# Mutational analysis of an antibody Fv designed against a Gemmataceae plasmid stabilization system protein

Target, a plasmid stabilization system protein from Gemmataceae: MNSPLQFHPATREEIREAYRWYEQQLTGLGQQFLDDCQNLFALIAESPLRFAFAEDDIREATLKRFPYTVYYRIVADHVRVLAIYHNARGNEPWRLRE

Starting Fv, with each chain numbered sequentially: VH: QVQLVQSGAEVKKPGSSVKVSCKASGGTVSVRLISWVRQAPGQGLEWMGWIIPSEGNTNYAQKFQGRVIITADESSNTAYMELNSLKSEDTAVYYCAKINRKRRHPGGSGLEAHLDIWGQGTMVTVSS VL: DIVLTQTPLSLPVSLGDQASISCRSSQSLEDEKGDSDLHWYLQKPGQSPKLLIYKVSERASGVPDRFSGSGSGTDFTLKISRVEAEDLGVYFCSQGNGQTPITFGAGTKLELK

Modelled complex:
Amino acid sequence: MNSPLQFHPATREEIREAYRWYEQQLTGLGQQFLDDCQNLFALIAESPLRFAFAEDDIREATLKRFPYTVYYRIVADHVRVLAIYHNARGNEPWRLRE
Amino acid sequence: QVQLVQSGAEVKKPGSSVKVSCKASGGTVSVRLISWVRQAPGQGLEWMGWIIPSEGNTNYAQKFQGRVIITADESSNTAYMELNSLKSEDTAVYYCAKINRKRRHPGGSGLEAHLDIWGQGTMVTVSS
Amino acid sequence: DIVLTQTPLSLPVSLGDQASISCRSSQSLEDEKGDSDLHWYLQKPGQSPKLLIYKVSERASGVPDRFSGSGSGTDFTLKISRVEAEDLGVYFCSQGNGQTPITFGAGTKLELK
């Protein structure tokens, strides 16, 4: 059974920023980033309990090919994706997102 | 400053149920982070669980599995603990407490957790 | 479940005494980096428990420095360098991260002789 994913408004721009940056490094790399995201979102939707907690009720799942982590929580009957965030960045805004 | 205010004392008969409320006020506490602990008279503390699901249903202590239901209403900032099929040994003070759960090490996988804000307690007496 | 054994169960003291409370776990609480997930709570008469020390030795906000925690592995100690009247009550050790069951020691009652 797949749990529906809902995305915090900020995640759209986070994905777009990462996509643009990778495309500037090499044409086609941005699409590989998007594919990695979609694969991970599918895994989260399929098995939301499989990934470890980062803190409190927030879970974390790291992309297979790129140094980004998806942060999410389980709310009632769906998954709320809070952020897609580079592993090396500080100022972790996902801690404040609902 | 955050406070947790619980519902009042209750007297129950064996076989019945109790539902204790815990209202968060004075801050930004998420009621999803409320866990429940009980203390029988003259006894120690016993963790009951919290609402966040985990593999193997480890969000409830095994002793209470199947009898406890922990819920939250974010619109009223209130958490609830319901204990069913009450027995005389369920006579206790029931506390709600905010769990603080964080990574023990930067970049590590291990977590630590402690209960940093406690409600005043709710006495539940089960007697025939 | 991890069992925590506290000794003594009752600790009579005079004000100004040093007090020492032991907590032993049924299995090691250390992670790969040698840190342990062991906490201490104080419950004063008629009150809810309050966090005193977390992660073995970290004092919670507002806790006086006469309280100190130490230990590793399976053996942990809480010390009070000079007992004051406000320190009387029951001390509990605790372990857990919310993914595994949280457990508590049985408590140590610090009381006047």

All structures and binding changes described here were predicted by a computational model, not observed experimentally.

## 1. Heavy L33Y

Heavy L33Y was predicted to render the Fv far less potent at binding than its parent, the starting design. Leu33, in CDR-H1, had packed against target Asp56 and Asp57. The mutant could not be placed reliably, perhaps because a tyrosine ring was too bulky there.

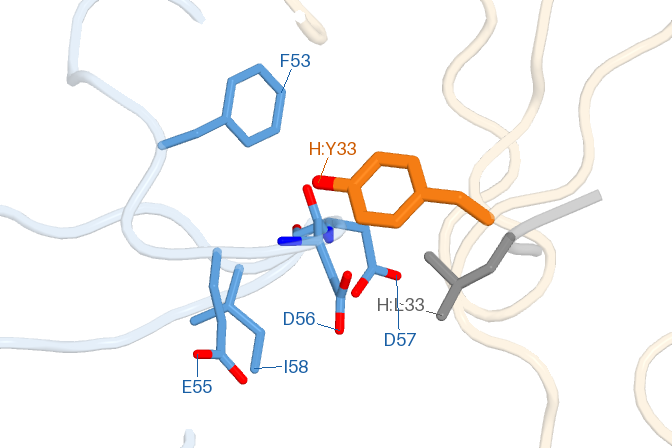
Heavy L33Y overlaid on the parent pose near target Asp56 and Asp57, with the old side chain gray, the new one orange and target residues blue. Each close-up shows one of several predicted models, with close polar atoms joined by dashes; the discussion ignores those that don't recur across predictions.

## 2. Heavy R32D and W50K

The R32D/W50K mutant fell far short of the parent in predicted binding and had no dependable pose. Heavy Arg32 had formed salt bridges with target Asp57 and Glu98, whereas heavy Trp50 only grazed target Asp56. An aspartate facing these carboxylates would probably be repelled, although the mutations were not tested separately.

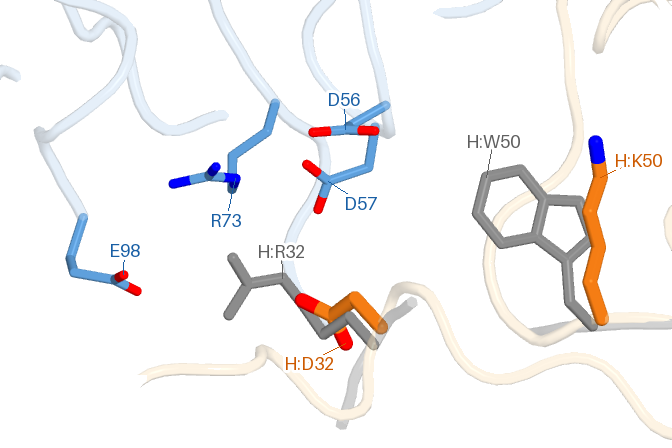
Heavy R32D and W50K overlaid on the parent pose, with target Asp56, Asp57, Arg73 and Glu98.

## 3. Heavy P53I

Heavy P53I left the modelled hold on the target tighter, and this mutant became the parent. Pro53, in CDR-H2, had touched target Leu49, Ile74 and Arg59, whereas Ile53 made no lasting contact. The pose shifted: heavy Ser54 gained hydrogen bonds to target Asp57 and the Ile74 backbone, heavy Arg32 packed against Asp57, and heavy Glu55 left target Leu49. The benefit thus appeared indirect, possibly arising because removing proline let the loop settle differently.

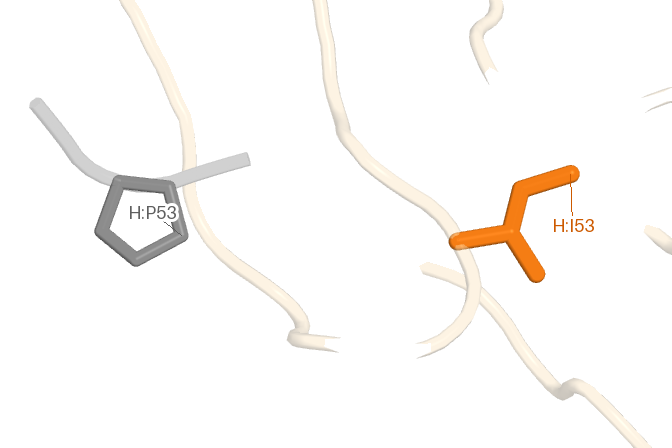
Heavy P53I with the old Fv overlaid on the new pose, where no target residue is near enough to draw.

## 4. Heavy S54Y and I99M

For heavy S54Y with I99M, the model expected binding to hold about level, and the parent was kept. Tyr54 exchanged the serine's hydrogen bonds for a backbone-to-backbone bond with target Ala76, while heavy Glu55 lost its packing on target Phe53. Met99, like the isoleucine, only brushed target Asp56. Gains and losses may have cancelled.

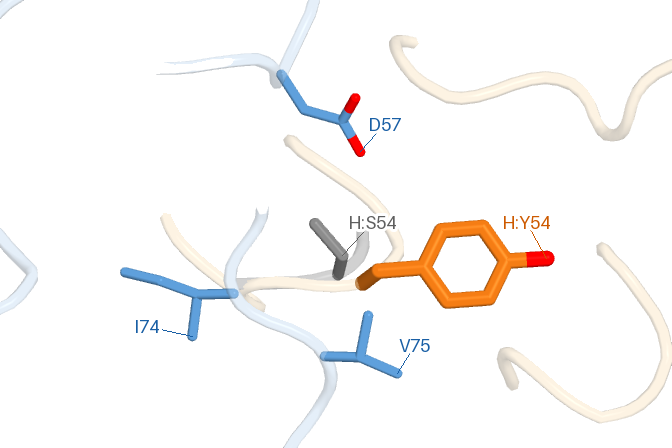
Heavy S54Y beside target Asp57, Ile74 and Val75.

## 5. Heavy R101Y

Heavy R101Y pushed predicted binding downward. Tyr101, in CDR-H3, preserved the packing on target Phe53 and Asp56 and the bonds made by its own main chain, but lost the arginine's hydrogen bond to the Asp56 backbone. Heavy Arg103 also stopped packing against target Ala54. Removing a positive charge beside acidic target residues may have added to the cost.

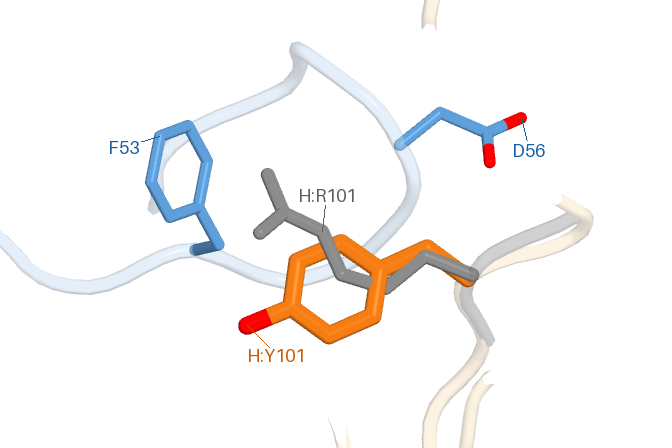
Heavy R101Y beside target Phe53 and Asp56.

## 6. Heavy S109N

Heavy S109N was predicted to make the Fv about as potent a binder as the parent, and was not retained. Neither serine nor asparagine at this CDR-H3 position contacted the target consistently.

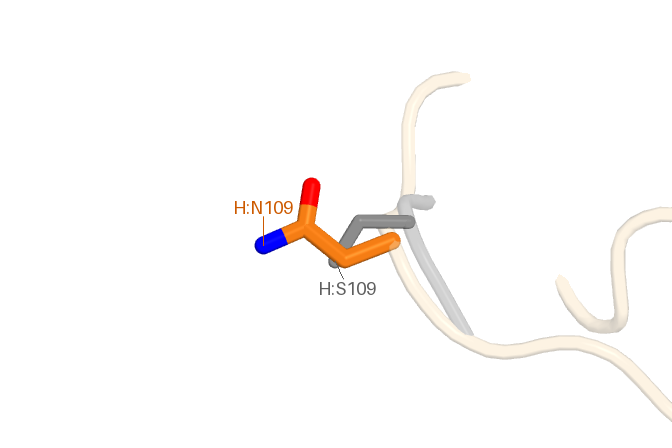
Heavy S109N, with no target residue within drawing range.

## 7. Heavy R101T and L111V

The R101T/L111V mutant underperformed the parent in modelled binding. Heavy Thr101 kept the hydrogen bonds to target Asp56 but no longer packed on it or on target Phe53, and heavy Val111 lost the leucine's contact with Phe53. New hydrogen bonds from heavy Arg103 to the backbone of target Phe53 and Ala54 did not compensate. Both shorter side chains probably left the aromatic ring less covered.

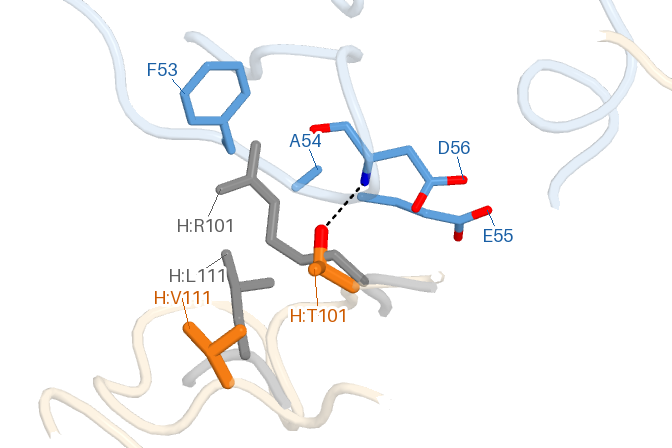
Heavy R101T and L111V near target Phe53, Ala54, Glu55 and Asp56.

## 8. Heavy V29I and N57R

Heavy V29I with N57R tightened the predicted hold on the target, and both were carried forward. Position 29 made no stable contact before or after. Heavy Asn57 had scarcely reached target Arg59; the longer Arg57 packed against target Leu49, though its charge lay near that of Arg59. Heavy Ser54 gained a main-chain bond with target Ala76, while heavy Glu55 left target Phe53. The new contacts may have outweighed the repulsion, but neither mutation could be credited alone.

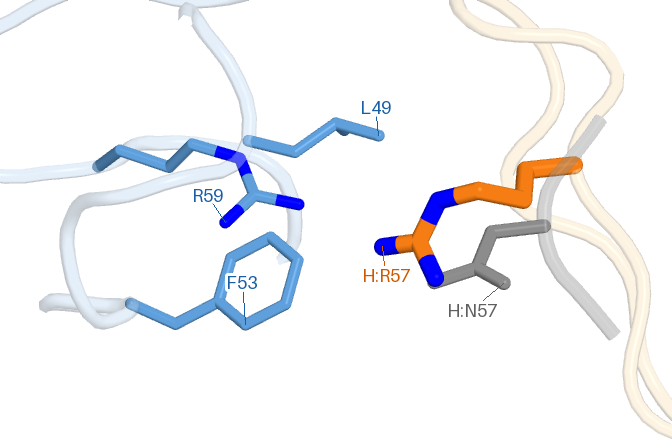
Heavy N57R beside target Leu49, Phe53 and Arg59.

## 9. Heavy S54Y, N100F and H114T

For heavy S54Y, N100F and H114T together, the model expected binding to rise, and the triple mutant became the parent. Tyr54 gave up the serine's bonds to target Asp57 and Ile74, kept the Val75 and Ala76 contacts, and added packing on Arg73 and a hydrogen bond to Glu98. Heavy Phe100 packed against target Glu55, while position 114 stayed out of contact.

CDR-H1 also engaged the target's C-terminus differently: heavy Ile29 packed on Leu96 and Glu98, and heavy Ser30 bonded to Glu98. These gains apparently outweighed the loss of heavy Arg32's salt bridge to Glu98 and some packing by heavy Leu33 and Ile52. Unlike in mutant 4, the tyrosine reached Glu98, suggesting that its value depended on the surrounding sequence.

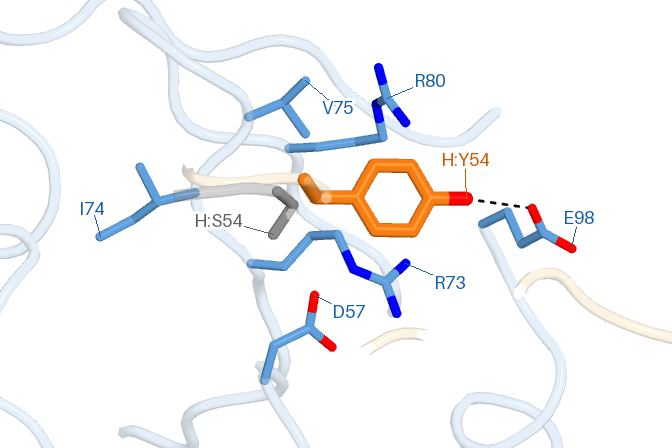
Heavy S54Y among target Asp57, Arg73, Ile74, Val75 and Glu98.

## 10. Heavy R32H and R103H, light Q99W

Heavy R32H and R103H with light Q99W drove predicted binding sharply downward, leaving the pose uncertain. In the parent, Arg32 formed a salt bridge with target Asp56 and bonded to the backbone of target Arg95 and Arg97, while Arg103 paired with target Glu60. Light Gln99 hardly touched target Phe53. Histidine, shorter and mostly neutral, could probably sustain neither salt bridge.

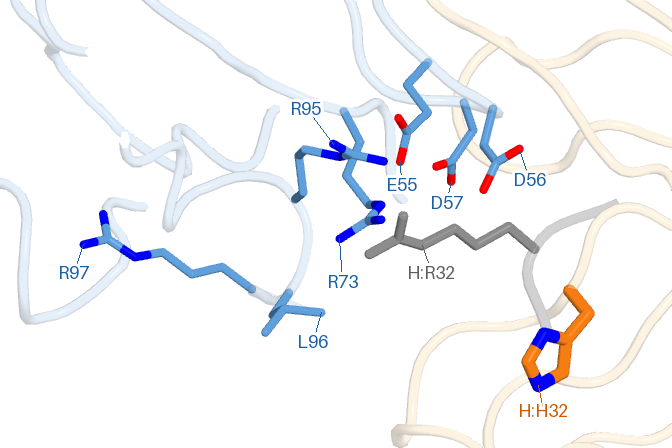
Heavy R32H overlaid on the parent pose near target Asp56, Asp57, Arg95 and Arg97.

## 11. Heavy S30G and R32E

Heavy S30G with R32E was predicted to render the Fv a much weaker binder, and no reliable pose emerged. Glycine removed the hydroxyl that had bonded to target Glu98. Glutamate, like aspartate in mutant 2, would presumably be repelled by target Asp56 and Asp57.

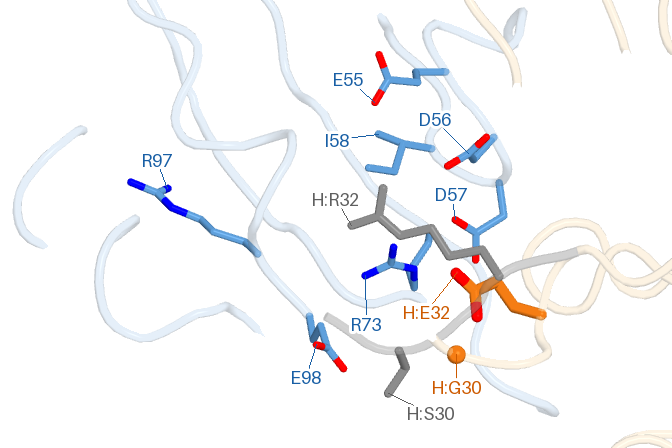
Heavy R32E and S30G overlaid on the parent pose near target Asp56, Asp57 and Glu98.

## 12. Heavy S30K and R103N

The S30K/R103N mutant trailed the parent by a wide margin in computed binding. Heavy Lys30 lost the serine's hydrogen bonds and only skimmed target Glu98, despite its complementary charge. Heavy Asn103 kept the bonds to the target backbone but lost the Glu60 salt bridge. Heavy Arg32 switched its salt bridge from target Asp56 to Glu98 and released the Arg95 backbone, and heavy Ile29 left Glu98. Both CDR-H1 and CDR-H3 therefore seemed less well anchored.

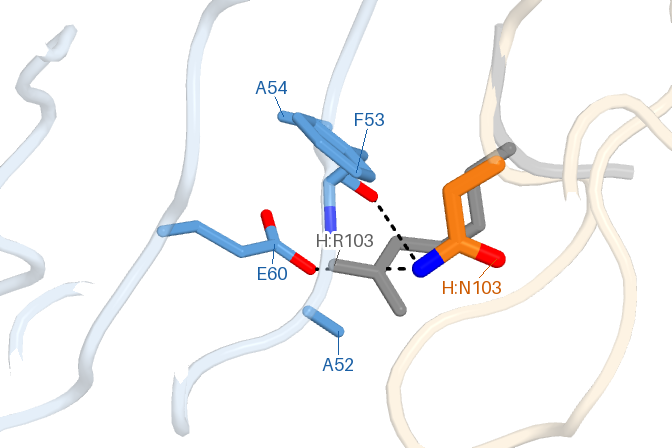
Heavy R103N beside target Phe53, Ala54 and Glu60.

## 13. Heavy E55M, R101H and L111M

Heavy E55M, R101H and L111M left the modelled hold far looser, with no trustworthy pose. Heavy Glu55 had packed on target Ile74, and heavy Arg101 and Leu111 on target Phe53. As in mutants 5 and 7, losing the arginine's reach and charge beside target Asp56 may have contributed, but the mutations could not be disentangled.

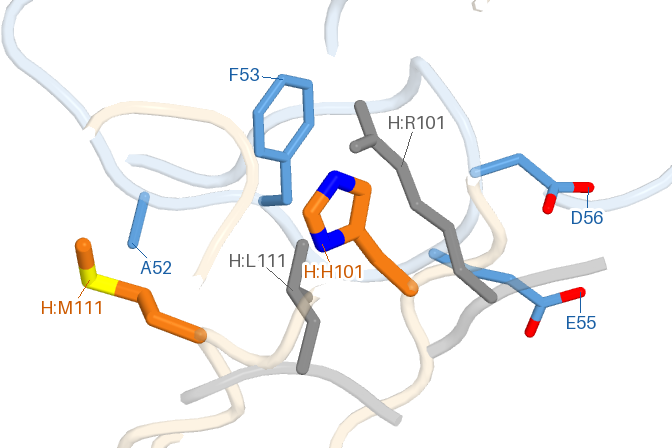
Heavy R101H and L111M near target Phe53, Glu55 and Asp56.

## 14. Heavy I29Y, Y54H and E55M

For heavy I29Y, Y54H and E55M, the model expected binding to fall steeply and could not position the Fv with confidence. Tyr29 may have crowded target Leu96 and Glu98, where isoleucine had packed, and His54 lacked the tyrosine hydroxyl that reached Glu98. The effect of E55M, next to target Ile74, again remained unresolved.

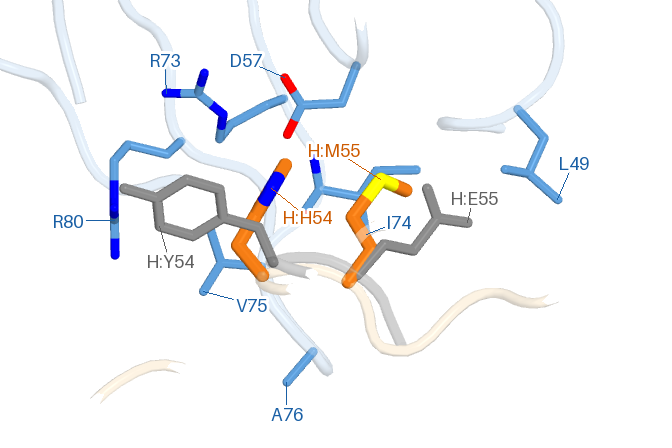
Heavy Y54H and E55M overlaid on the parent pose near target Arg73, Ile74, Val75 and Ala76.

## 15. Heavy S30T, R32M and F100T

Heavy S30T, R32M and F100T sent predicted binding far downward and gave no credible pose. Met32 offered length but not the charged, hydrogen-bonding tip that had linked target Asp56 with the Arg95 and Arg97 backbone. Thr30 added a branch beside target Glu98, and Thr100 removed the ring resting on target Glu55. Any of these could have contributed.

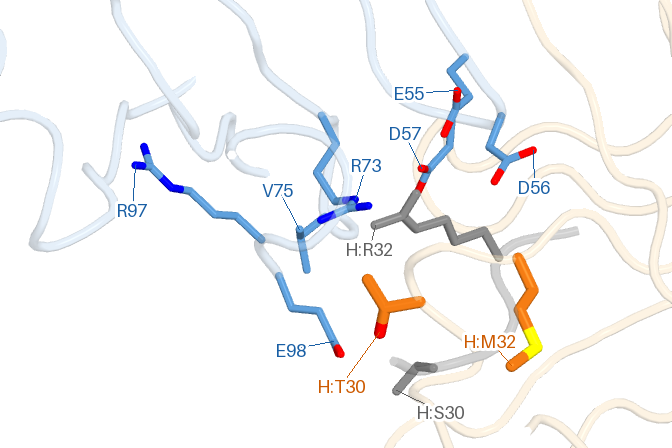
Heavy R32M and S30T overlaid on the parent pose near target Asp56, Arg97 and Glu98.

## 16. Heavy Y54S

The reversion heavy Y54S was predicted to make the Fv less potent at binding. Ser54 recovered its bonds to target Asp57 and Ile74 but lacked the tyrosine's contacts with Arg73 and Glu98. Heavy Ile29 and Ser30 each lost a contact with Glu98, and heavy Arg32 lost its Asp56 salt bridge. This single mutation showed that the model favored Tyr54 in this background, possibly because it helped hold the target's C-terminus against CDR-H1.

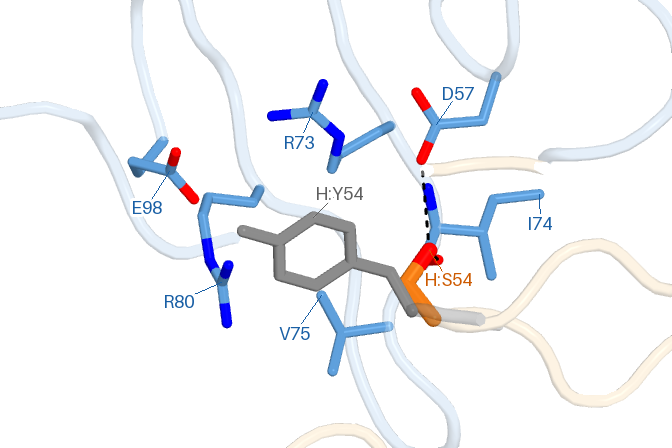
Heavy Y54S among target Asp57, Arg73, Ile74, Val75 and Glu98.

## 17. Heavy S30N and K102V

The S30N/K102V mutant lagged far behind the parent in predicted binding and had no well-defined pose. Asparagine may have been unable to reproduce heavy Ser30's bonding geometry with target Glu98. Valine removed the long, positive side chain of heavy Lys102, which had packed against target Glu55. Their separate effects were unknown.

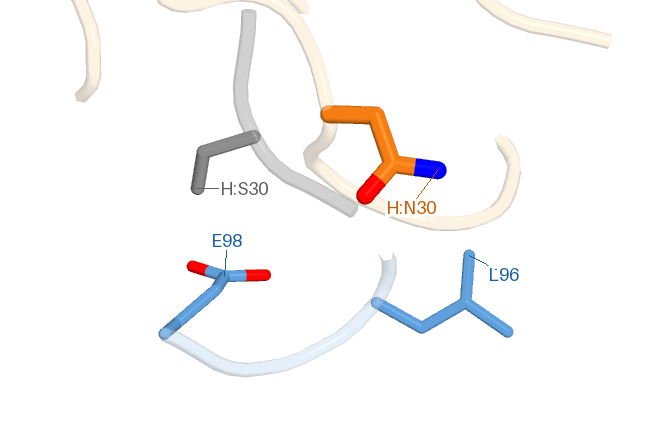
Heavy S30N overlaid on the parent pose near target Leu96 and Glu98.

## Final design and preferences of the target

Mutant 9 was the best design overall, carrying heavy V29I, P53I, S54Y, N57R, N100F and H114T with an unchanged light chain. It was predicted to bind far better than the starting Fv, through a confidently modelled interface.

Final sequence: VH: QVQLVQSGAEVKKPGSSVKVSCKASGGTISVRLISWVRQAPGQGLEWMGWIIIYEGRTNYAQKFQGRVIITADESSNTAYMELNSLKSEDTAVYYCAKIFRKRRHPGGSGLEATLDIWGQGTMVTVSS VL: DIVLTQTPLSLPVSLGDQASISCRSSQSLEDEKGDSDLHWYLQKPGQSPKLLIYKVSERASGVPDRFSGSGSGTDFTLKISRVEAEDLGVYFCSQGNGQTPITFGAGTKLELK

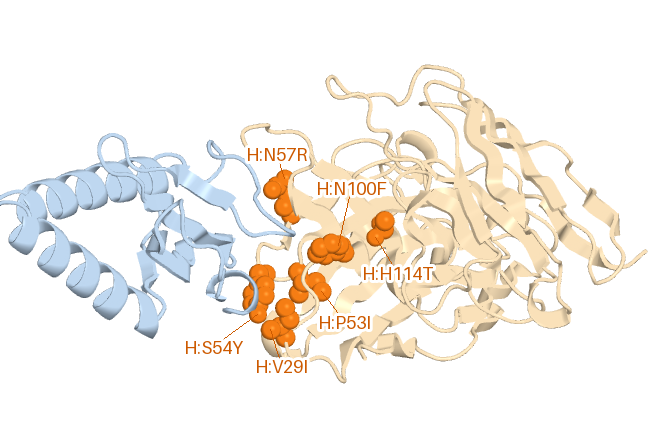
The final complex, with the target pale blue, the Fv pale orange and side chains that differ from the start as orange spheres.

The predictions favored long, positively charged side chains around the target's acidic residues: heavy Arg32 at Asp56 and Asp57, heavy Arg101 at Asp56, and heavy Arg103 at Glu60. Heavy Arg101 and Leu111 also covered target Phe53, while heavy Phe100 and Lys102 lay against target Glu55. At the target's C-terminus, the preferred arrangement combined heavy Tyr54 and a small Ser30 as hydrogen-bond partners for Glu98 with aliphatic packing from heavy Ile29. Isoleucine was preferred over proline at heavy position 53, apparently through its effect on the pose.

The predictions argued against tyrosine at heavy position 33, serine at 54 in the final background, and replacing Arg101. Every mutant altering heavy Ser30, Arg32 or Arg103 also fared far worse, although always alongside other mutations. Acidic or neutral replacements for the arginines facing the target's carboxylates were the most consistent feature to avoid.